Designing a minibinder against a DUF1659 protein

The target is a DUF1659 domain-containing protein from Bacilli, and its sequence here may be just one domain. The binder is a 78-residue helical miniprotein.

Target sequence: MAESKILDSNIRLVYEAGTDQEGNMIVKRKTYNNIHTDATADDLYSAAQALASLCSLPLFTIERNDRTEIIE

Starting binder sequence: QKHITIFELIEEQIAVIRKLIKEAKSPKVRRRLKRLLKSYDQMIKILRKVFPNPPKVKAKDPEDMRRKFRELVRRAKQ

The two are predicted to dock like this:
């Protein structure tokens, strides 16, 4: 009987950082490691908005990454 | 410049806002500064729900945070 276990999690904020000469959006990414692995999407959304309010660039999207271990 | 955490920087900015509130002569400016203080206090509470204590979350761009803070203070004082 196998189980999935989250070992660590991060949150990545993707900001709009302008447009190139071909009209493509340029993005900048800021990754914050070591978030609570049991953080809810609501808490993460609120935290991302708080972090974004400290940045001059507009927030485009929020990503969560989890590293997972498979154990018995 | 040494590495500073997001929490350390926000706390520095909170201290500045509190000083400005005590020094403000206009009731309108004082009210706007109090709203800014409330938003910064809420930011710390929100971030603490997500990051473990003690948080060692490095500020990714401290100068941009300082620039944003100066603009917010400037607008509150207008």
């Amino acid at each position: 009987m196998a189980e999935s276990k989250i070992l660590d999690s991060n949150i990545r904020l993707v900001y709009e950082a302008g447009t190139d000469q071909e009209g493509n959006m340029i993005v900048k990414r800021k990754t914050y490691n070591n978030i609570h692995t049991d953080a809810t999407a609501d808490d993460l959304y609120s935290a991302a908005q708080a972090l974004a309010s400290l940045c001059s660039l507009p927030l485009f999207t929020i990503e969560r990454n989890d590293r997972t271990e498979i154990i018995e | 410049q040494k590495h500073i955490t997001i929490f350390e920087l926000i706390e520095e900015q909170i201290a500045v806002i509190r000083k400005l509130i005590k020094e403000a002569k206009s009731p309108k400016v004082r009210r706007r500064l109090k709203r800014l203080l409330k938003s910064y206090d809420q930011m710390i509470k929100i971030l603490r729900k997500v990051f473990p204590n003690p948080p060692k979350v490095k500020a990714k761009d401290p100068e941009d945070m300082r620039r944003k803070f100066r603009e917010l203070v400037r607008r509150a004082k207008q």

The site spans a target helix bearing Asp43, Ala47, Ala50, Leu51 and Leu54, a strand bearing Lys30 and Tyr32, and the loop from Asn34 to His36. The binder approaches it with three helices and the long loop between helices 2 and 3. Every structure and every effect on binding described here is computed, not measured.

Each round mutates the binder and compares the result with the reference, the best design so far.

Round 1. With P52N and M65Y, predicted binding is reduced. Loop residue Pro52 rests against target Asn34, Ile35 and His36, whereas asparagine hydrogen-bonds to all three. In helix 3, Tyr65 keeps methionine's contact with target Leu54 and adds a hydrogen bond to target Tyr32. These added bonds do not explain the loss, and the starting design remains the reference.

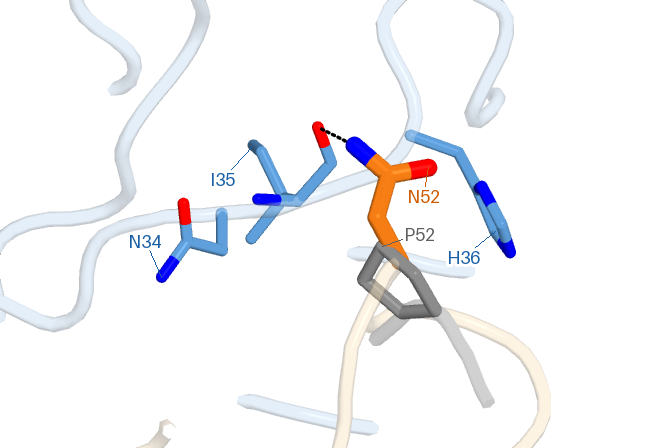
P52N beside target Asn34, Ile35 and His36, with the old side chain gray, the new one orange and target residues blue. Dashes in these pictures mark polar contacts in a single prediction; a bond that most other predictions lack is treated as absent in the text.

Round 2. P52S and V57L give a predicted gain. Unlike proline, Ser52 has a backbone NH to donate, and it bonds to the backbone of target Asn34 through both its main chain and its hydroxyl. Further along the loop, Leu57 only grazes target Tyr32, which valine packed against. The serine's bonds are the likelier cause, although neither mutation is tested alone. Both enter the reference.

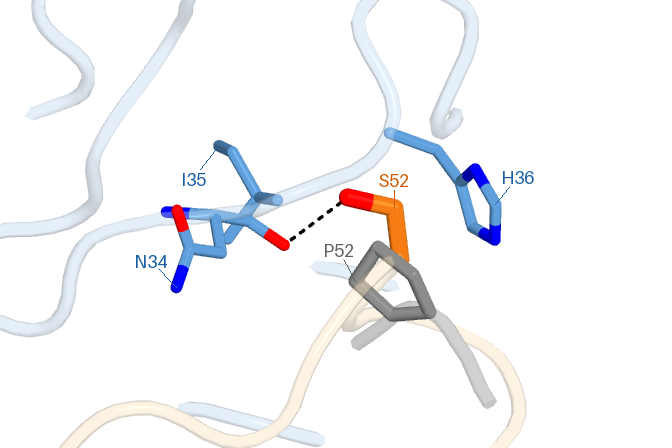
P52S with target Asn34, Ile35 and His36.

Round 3. F51P with K68F is predicted to be strongly deleterious. In the reference, loop residue Phe51 lies against target Tyr32, Asn33, Asn34, Ile35 and Leu51, while Lys68 in helix 3 leans on target Leu54. The variant has no reliable bound pose, so its contacts cannot be read. Losing the aromatic ring is a plausible cause, but Phe68 may contribute.

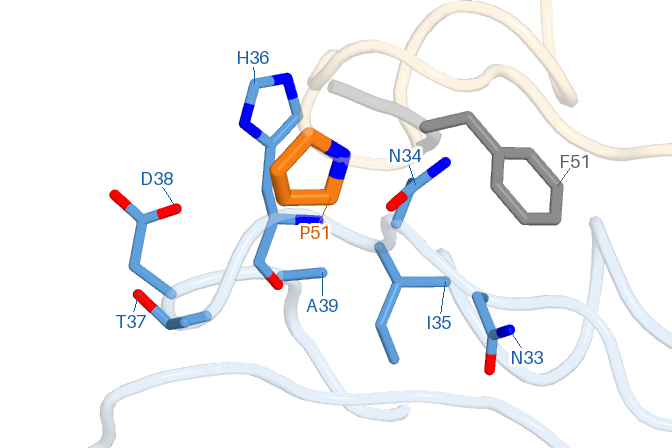
F51P, laid onto the earlier design's pose, near target residues Asn33 through Ala39.

Round 4. Predicted affinity is lower with F51L and K60E. Leu51 of the binder only brushes the target stretch from Tyr32 to His36, suggesting that leucine cannot fill the ring's space. In the binder loop, Glu60 removes a positive charge near target Lys28 but finds no lasting partner. Binder Asp64 also loses its salt bridge to target Lys30. Neither mutation is kept.

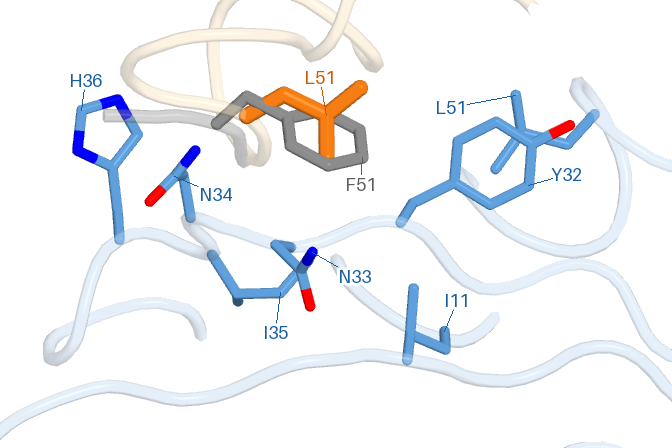
F51L among target Ile11, Tyr32 through His36, and Leu51.

Round 5. F51I and S52L produce a large predicted loss. Binder Ile51 makes only glancing contacts and no longer reaches target Tyr32 or Leu51. Binder Leu52 preserves the main-chain bond to target Asn34 but has no hydroxyl for the second bond. Both packing and hydrogen bonding in this loop probably suffer, and the reference stands.

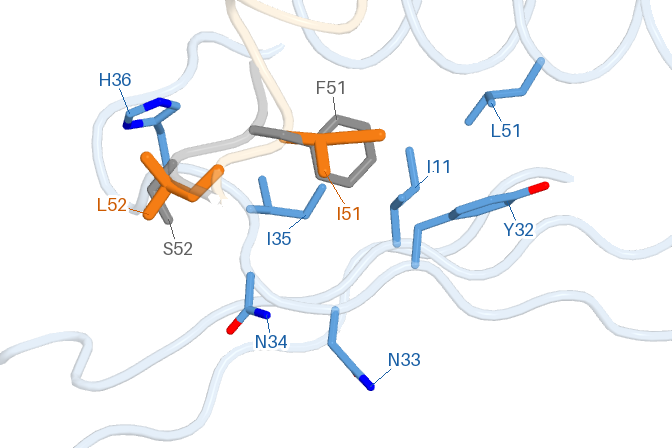
F51I and S52L with target Ile11, Tyr32 through His36, and Leu51.

Round 6. After M43A and V50I, both in helix 2, predicted binding is essentially unchanged. Binder Met43 covers target Ala50 and Leu54, whereas alanine scarcely reaches Ala50. Binder Ile50 reproduces valine's packing on target Ile35, Asp43 and Ala47 and its backbone bond to target His36. Both mutations seem tolerated, unless their effects cancel. Neither is adopted.

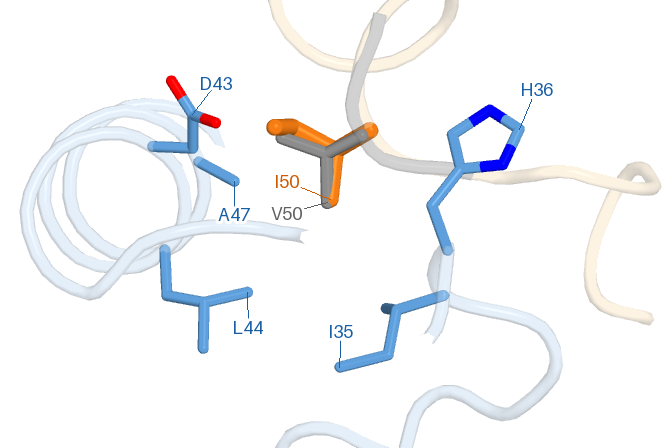
V50I with target Ile35, His36, Asp43, Leu44 and Ala47.

Round 7. The pair F51I and D61E sharply reduces predicted binding. In the binder loop, Glu61 retains aspartate's salt bridge to target Lys30, while Ile51 again trades phenylalanine's broad packing for light touches. With Ser52 intact this time, suspicion falls more firmly on the missing ring. The pair is discarded.

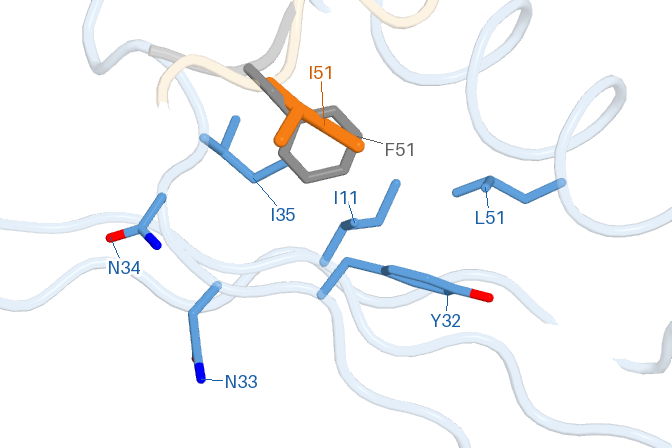
F51I with target Ile11, Tyr32 through Ile35, and Leu51.

Round 8. For L47N with D61N, predicted affinity is much lower. Leu47 in helix 2 packs against target Ala47 and Leu51, and asparagine retains only the Leu51 contact. An amide is probably costly to bury on this nonpolar surface. Binder Asn61, being uncharged, also gives up the salt bridge to target Lys30, so either mutation may contribute. The reference is retained.

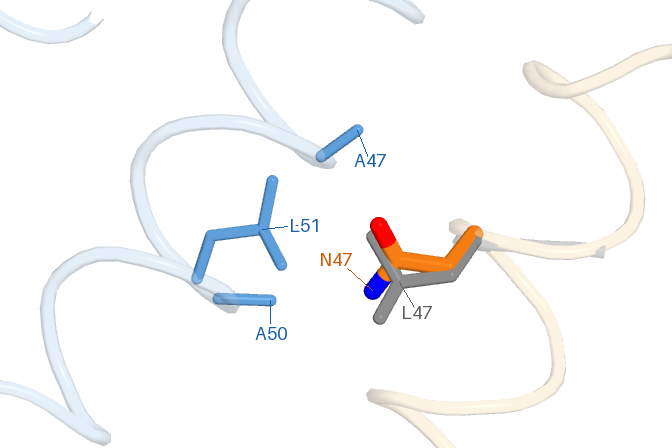
L47N facing target Ala47, Ala50 and Leu51.

Round 9. M43Q and S52N bring a large predicted loss. Binder Gln43 leaves methionine's contact with target Leu54 and hydrogen-bonds to target Ser53. Binder Asn52 exchanges serine's side-chain bond to target Asn34 for bonds to target Ile35 and His36. Alanine seemed tolerated at binder position 43, so lost packing alone is an unlikely explanation. A poorly placed amide at either position could be responsible, and both are dropped.

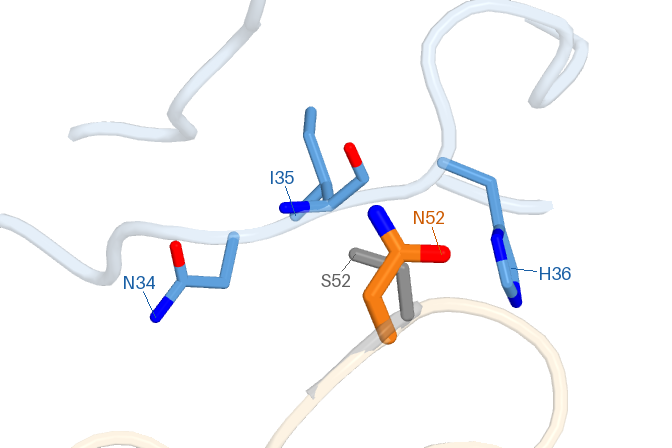
S52N with target Asn34, Ile35 and His36.

Round 10. V50L with N53H is predicted to be roughly neutral. Binder Leu50 keeps valine's contacts and extends to target Ile11 and Leu44. In the binder loop, His53 touches target Asn34 as asparagine did and adds a hydrogen bond. Meanwhile binder Ile46 and Lys49 lose touch with target Asp43, and binder Phe51 with target Leu51, perhaps offsetting these additions. The reference stays the same.

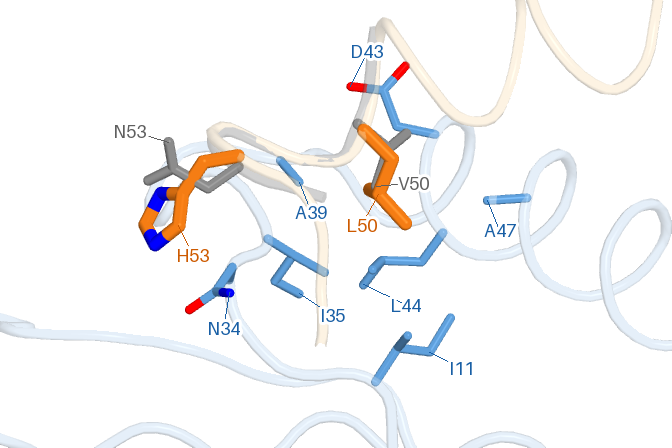
V50L and N53H with target Ile11, Asn34, Ile35, Asp43, Leu44 and Ala47.

Round 11. With S52Q and K68Q, predicted affinity falls. Binder Gln52 keeps the main-chain bond to target Asn34 and lies against target Ile35 and His36, but lacks serine's second bond. Binder Gln68 adds target Ser56 to lysine's contact with Leu54, without forming a hydrogen bond. The missing hydroxyl is a reasonable suspect, and neither mutation goes forward.

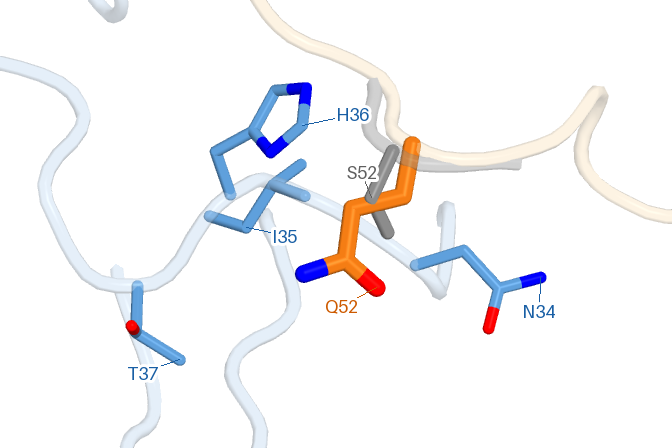
S52Q with target Asn34, Ile35, His36 and Thr37.

Round 12. I6A and I46Q are together predicted to be highly deleterious. Ile6 in helix 1 lightly touches target Tyr32, Leu51 and Leu54, and alanine has no consistent contact. Ile46 in helix 2 spans target Asp43, Ser46 and Ala47, whereas glutamine meets only Ser46. Reduced nonpolar coverage probably explains the result, though the two shares cannot be separated. Both isoleucines stay.

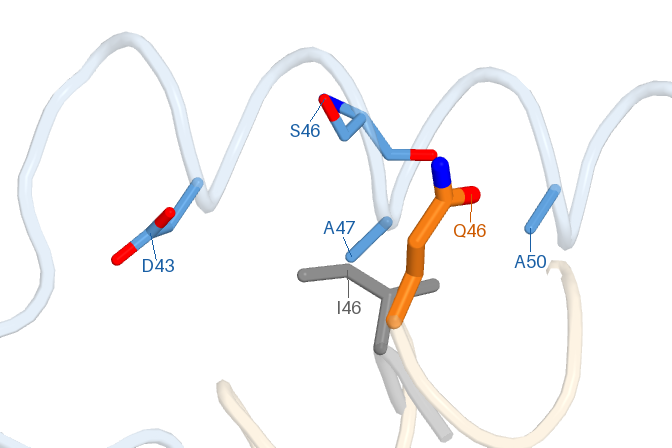
I46Q with target Asp43, Ser46, Ala47 and Ala50.

Round 13. K60E combined with D61V leads to a predicted loss. Binder Glu60 again removes the like charge near target Lys28 without gaining a partner. Binder Val61 cannot form aspartate's salt bridge and merely skims target Lys30 and Tyr32. Any relief of repulsion seems too small to compensate, so the reference is unchanged.

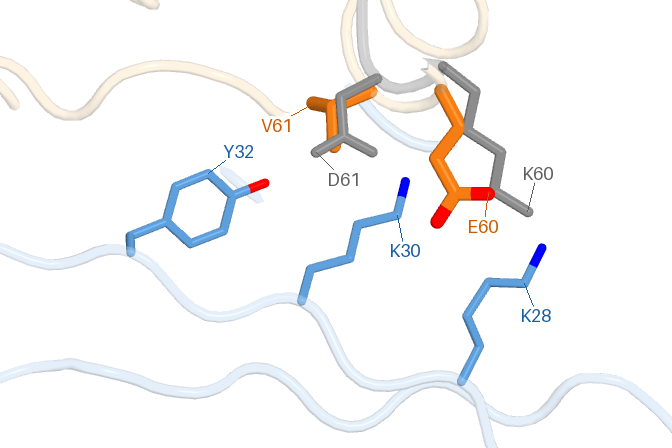
D61V and K60E near target Lys28, Lys30 and Tyr32.

Round 14. With P55Q and K68N, predicted binding is improved. Binder Lys68 touched only target Leu54, but asparagine hydrogen-bonds to the backbone of target Ser53 and Leu54 and nestles against Leu54, Cys55 and Ser56. The short amide may cap the end of the target helix, which the longer glutamine did not do. In the binder loop, Gln55 abandons proline's contact with target Tyr32, and Asp61 loses its salt bridge. Asn68 is thus the likelier source of the gain, and both mutations enter the reference.

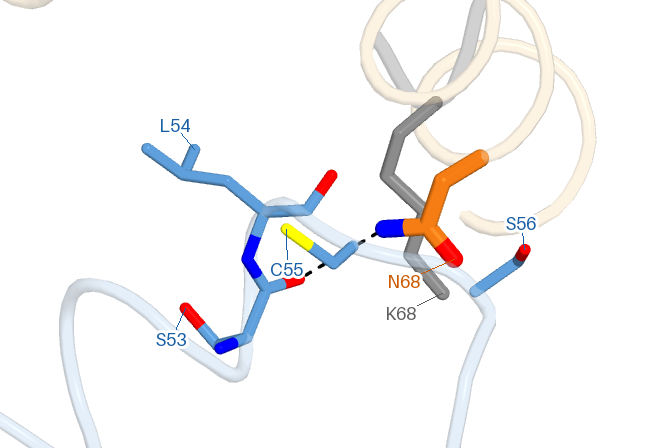
K68N with target Ser53, Leu54, Cys55 and Ser56.

Round 15. V50T and L72K lower predicted affinity. Binder Thr50 keeps valine's backbone bond to target His36 and its contact with target Ala47, but loses target Ile35 and Asp43. Threonine resembles valine in shape, so its polarity is the probable difficulty. In helix 3, Lys72 bonds to the backbone of target Ser53, which leucine hardly reached. The pair is set aside.

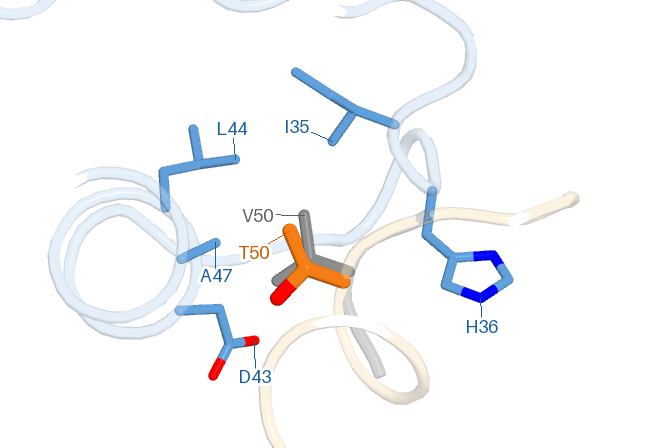
V50T with target Ile35, His36, Asp43, Leu44 and Ala47.

Round 16. The loop mutations L57E and K58L are jointly predicted to be deleterious. Binder Glu57 still packs on target Tyr32 and adds a bond to target Asn34, while binder Leu58 loses lysine's faint contact with Tyr32. These changes explain little, although binder Phe51 also slips away from target Ile11 and Asn33. The reference holds.

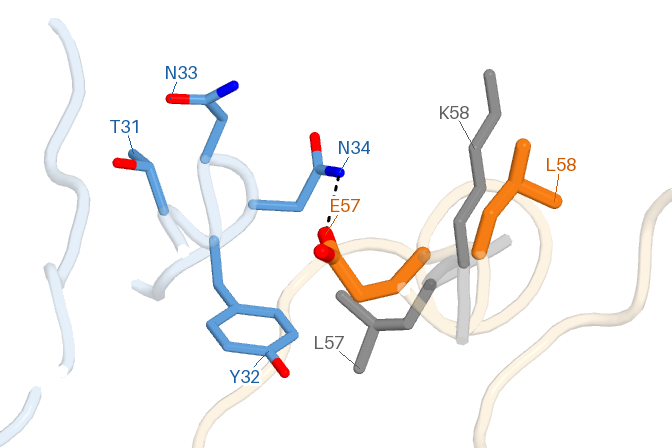
L57E and K58L beside target Thr31, Tyr32, Asn33 and Asn34.

Round 17. Under L47Q and N68K, predicted binding is greatly reduced. Binder Gln47 still touches target Leu51, but replaces leucine's packing on target Ala47 with a bond to its backbone. Restoring Lys68 to the binder removes asparagine's two hydrogen bonds and leaves only the contact with target Leu54. Both mutations plausibly contribute, and neither is kept.

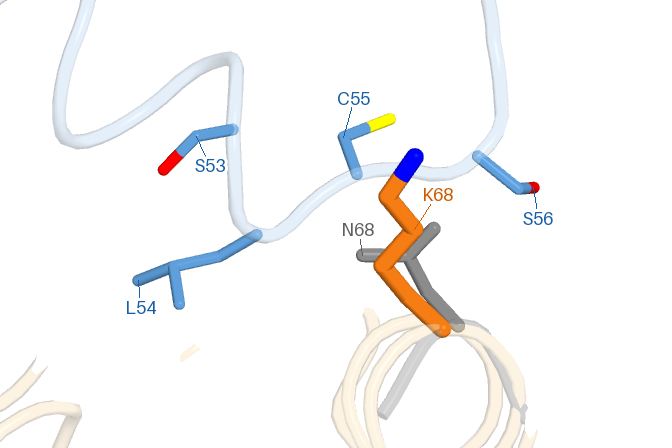
N68K with target Ser53, Leu54, Cys55 and Ser56.

The best design is the reference from round 14, carrying P52S, P55Q, V57L and K68N. Its predicted binding is far better than that of the starting design, and its interface is modelled with confidence.

Final binder sequence: QKHITIFELIEEQIAVIRKLIKEAKSPKVRRRLKRLLKSYDQMIKILRKVFSNPQKLKAKDPEDMRRNFRELVRRAKQ

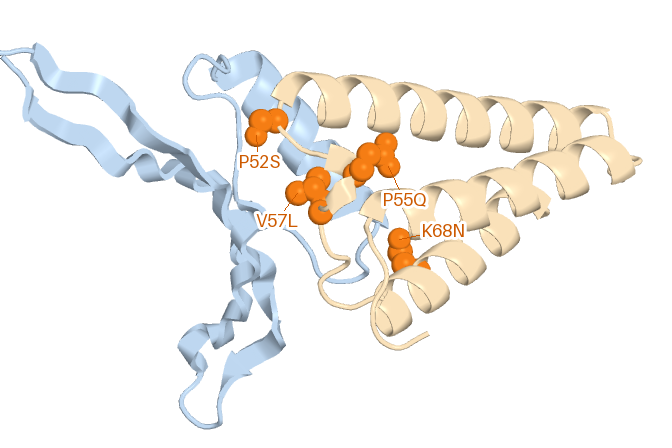
The final complex, with the target pale blue, the binder pale orange and side chains that differ from the start as orange spheres.

Because mutations come in pairs, the lessons for single positions are inferences. The predictions favor a nonpolar core. Binder Phe51 lies against target Ile11, Tyr32, Ile35 and Leu51, and every variant lacking it fares worse. Binder Ile46 and Leu47 cover the target helix around Ala47, with Ile6 reaching target Leu51 and Leu54. Binder position 50 accepts valine, isoleucine or leucine, and position 43 appears to tolerate alanine.

Around this core, the predictions favor short polar side chains that reach the target's backbone: binder Ser52 at target Asn34, and binder Asn68 at target Ser53 and Leu54. They disfavor variants with polar residues at binder positions 43, 46, 47 or 50, larger residues at 52, or glutamate at 60. Extra hydrogen bonds alone do not ensure a predicted gain, and the favored ones leave the nonpolar core in place.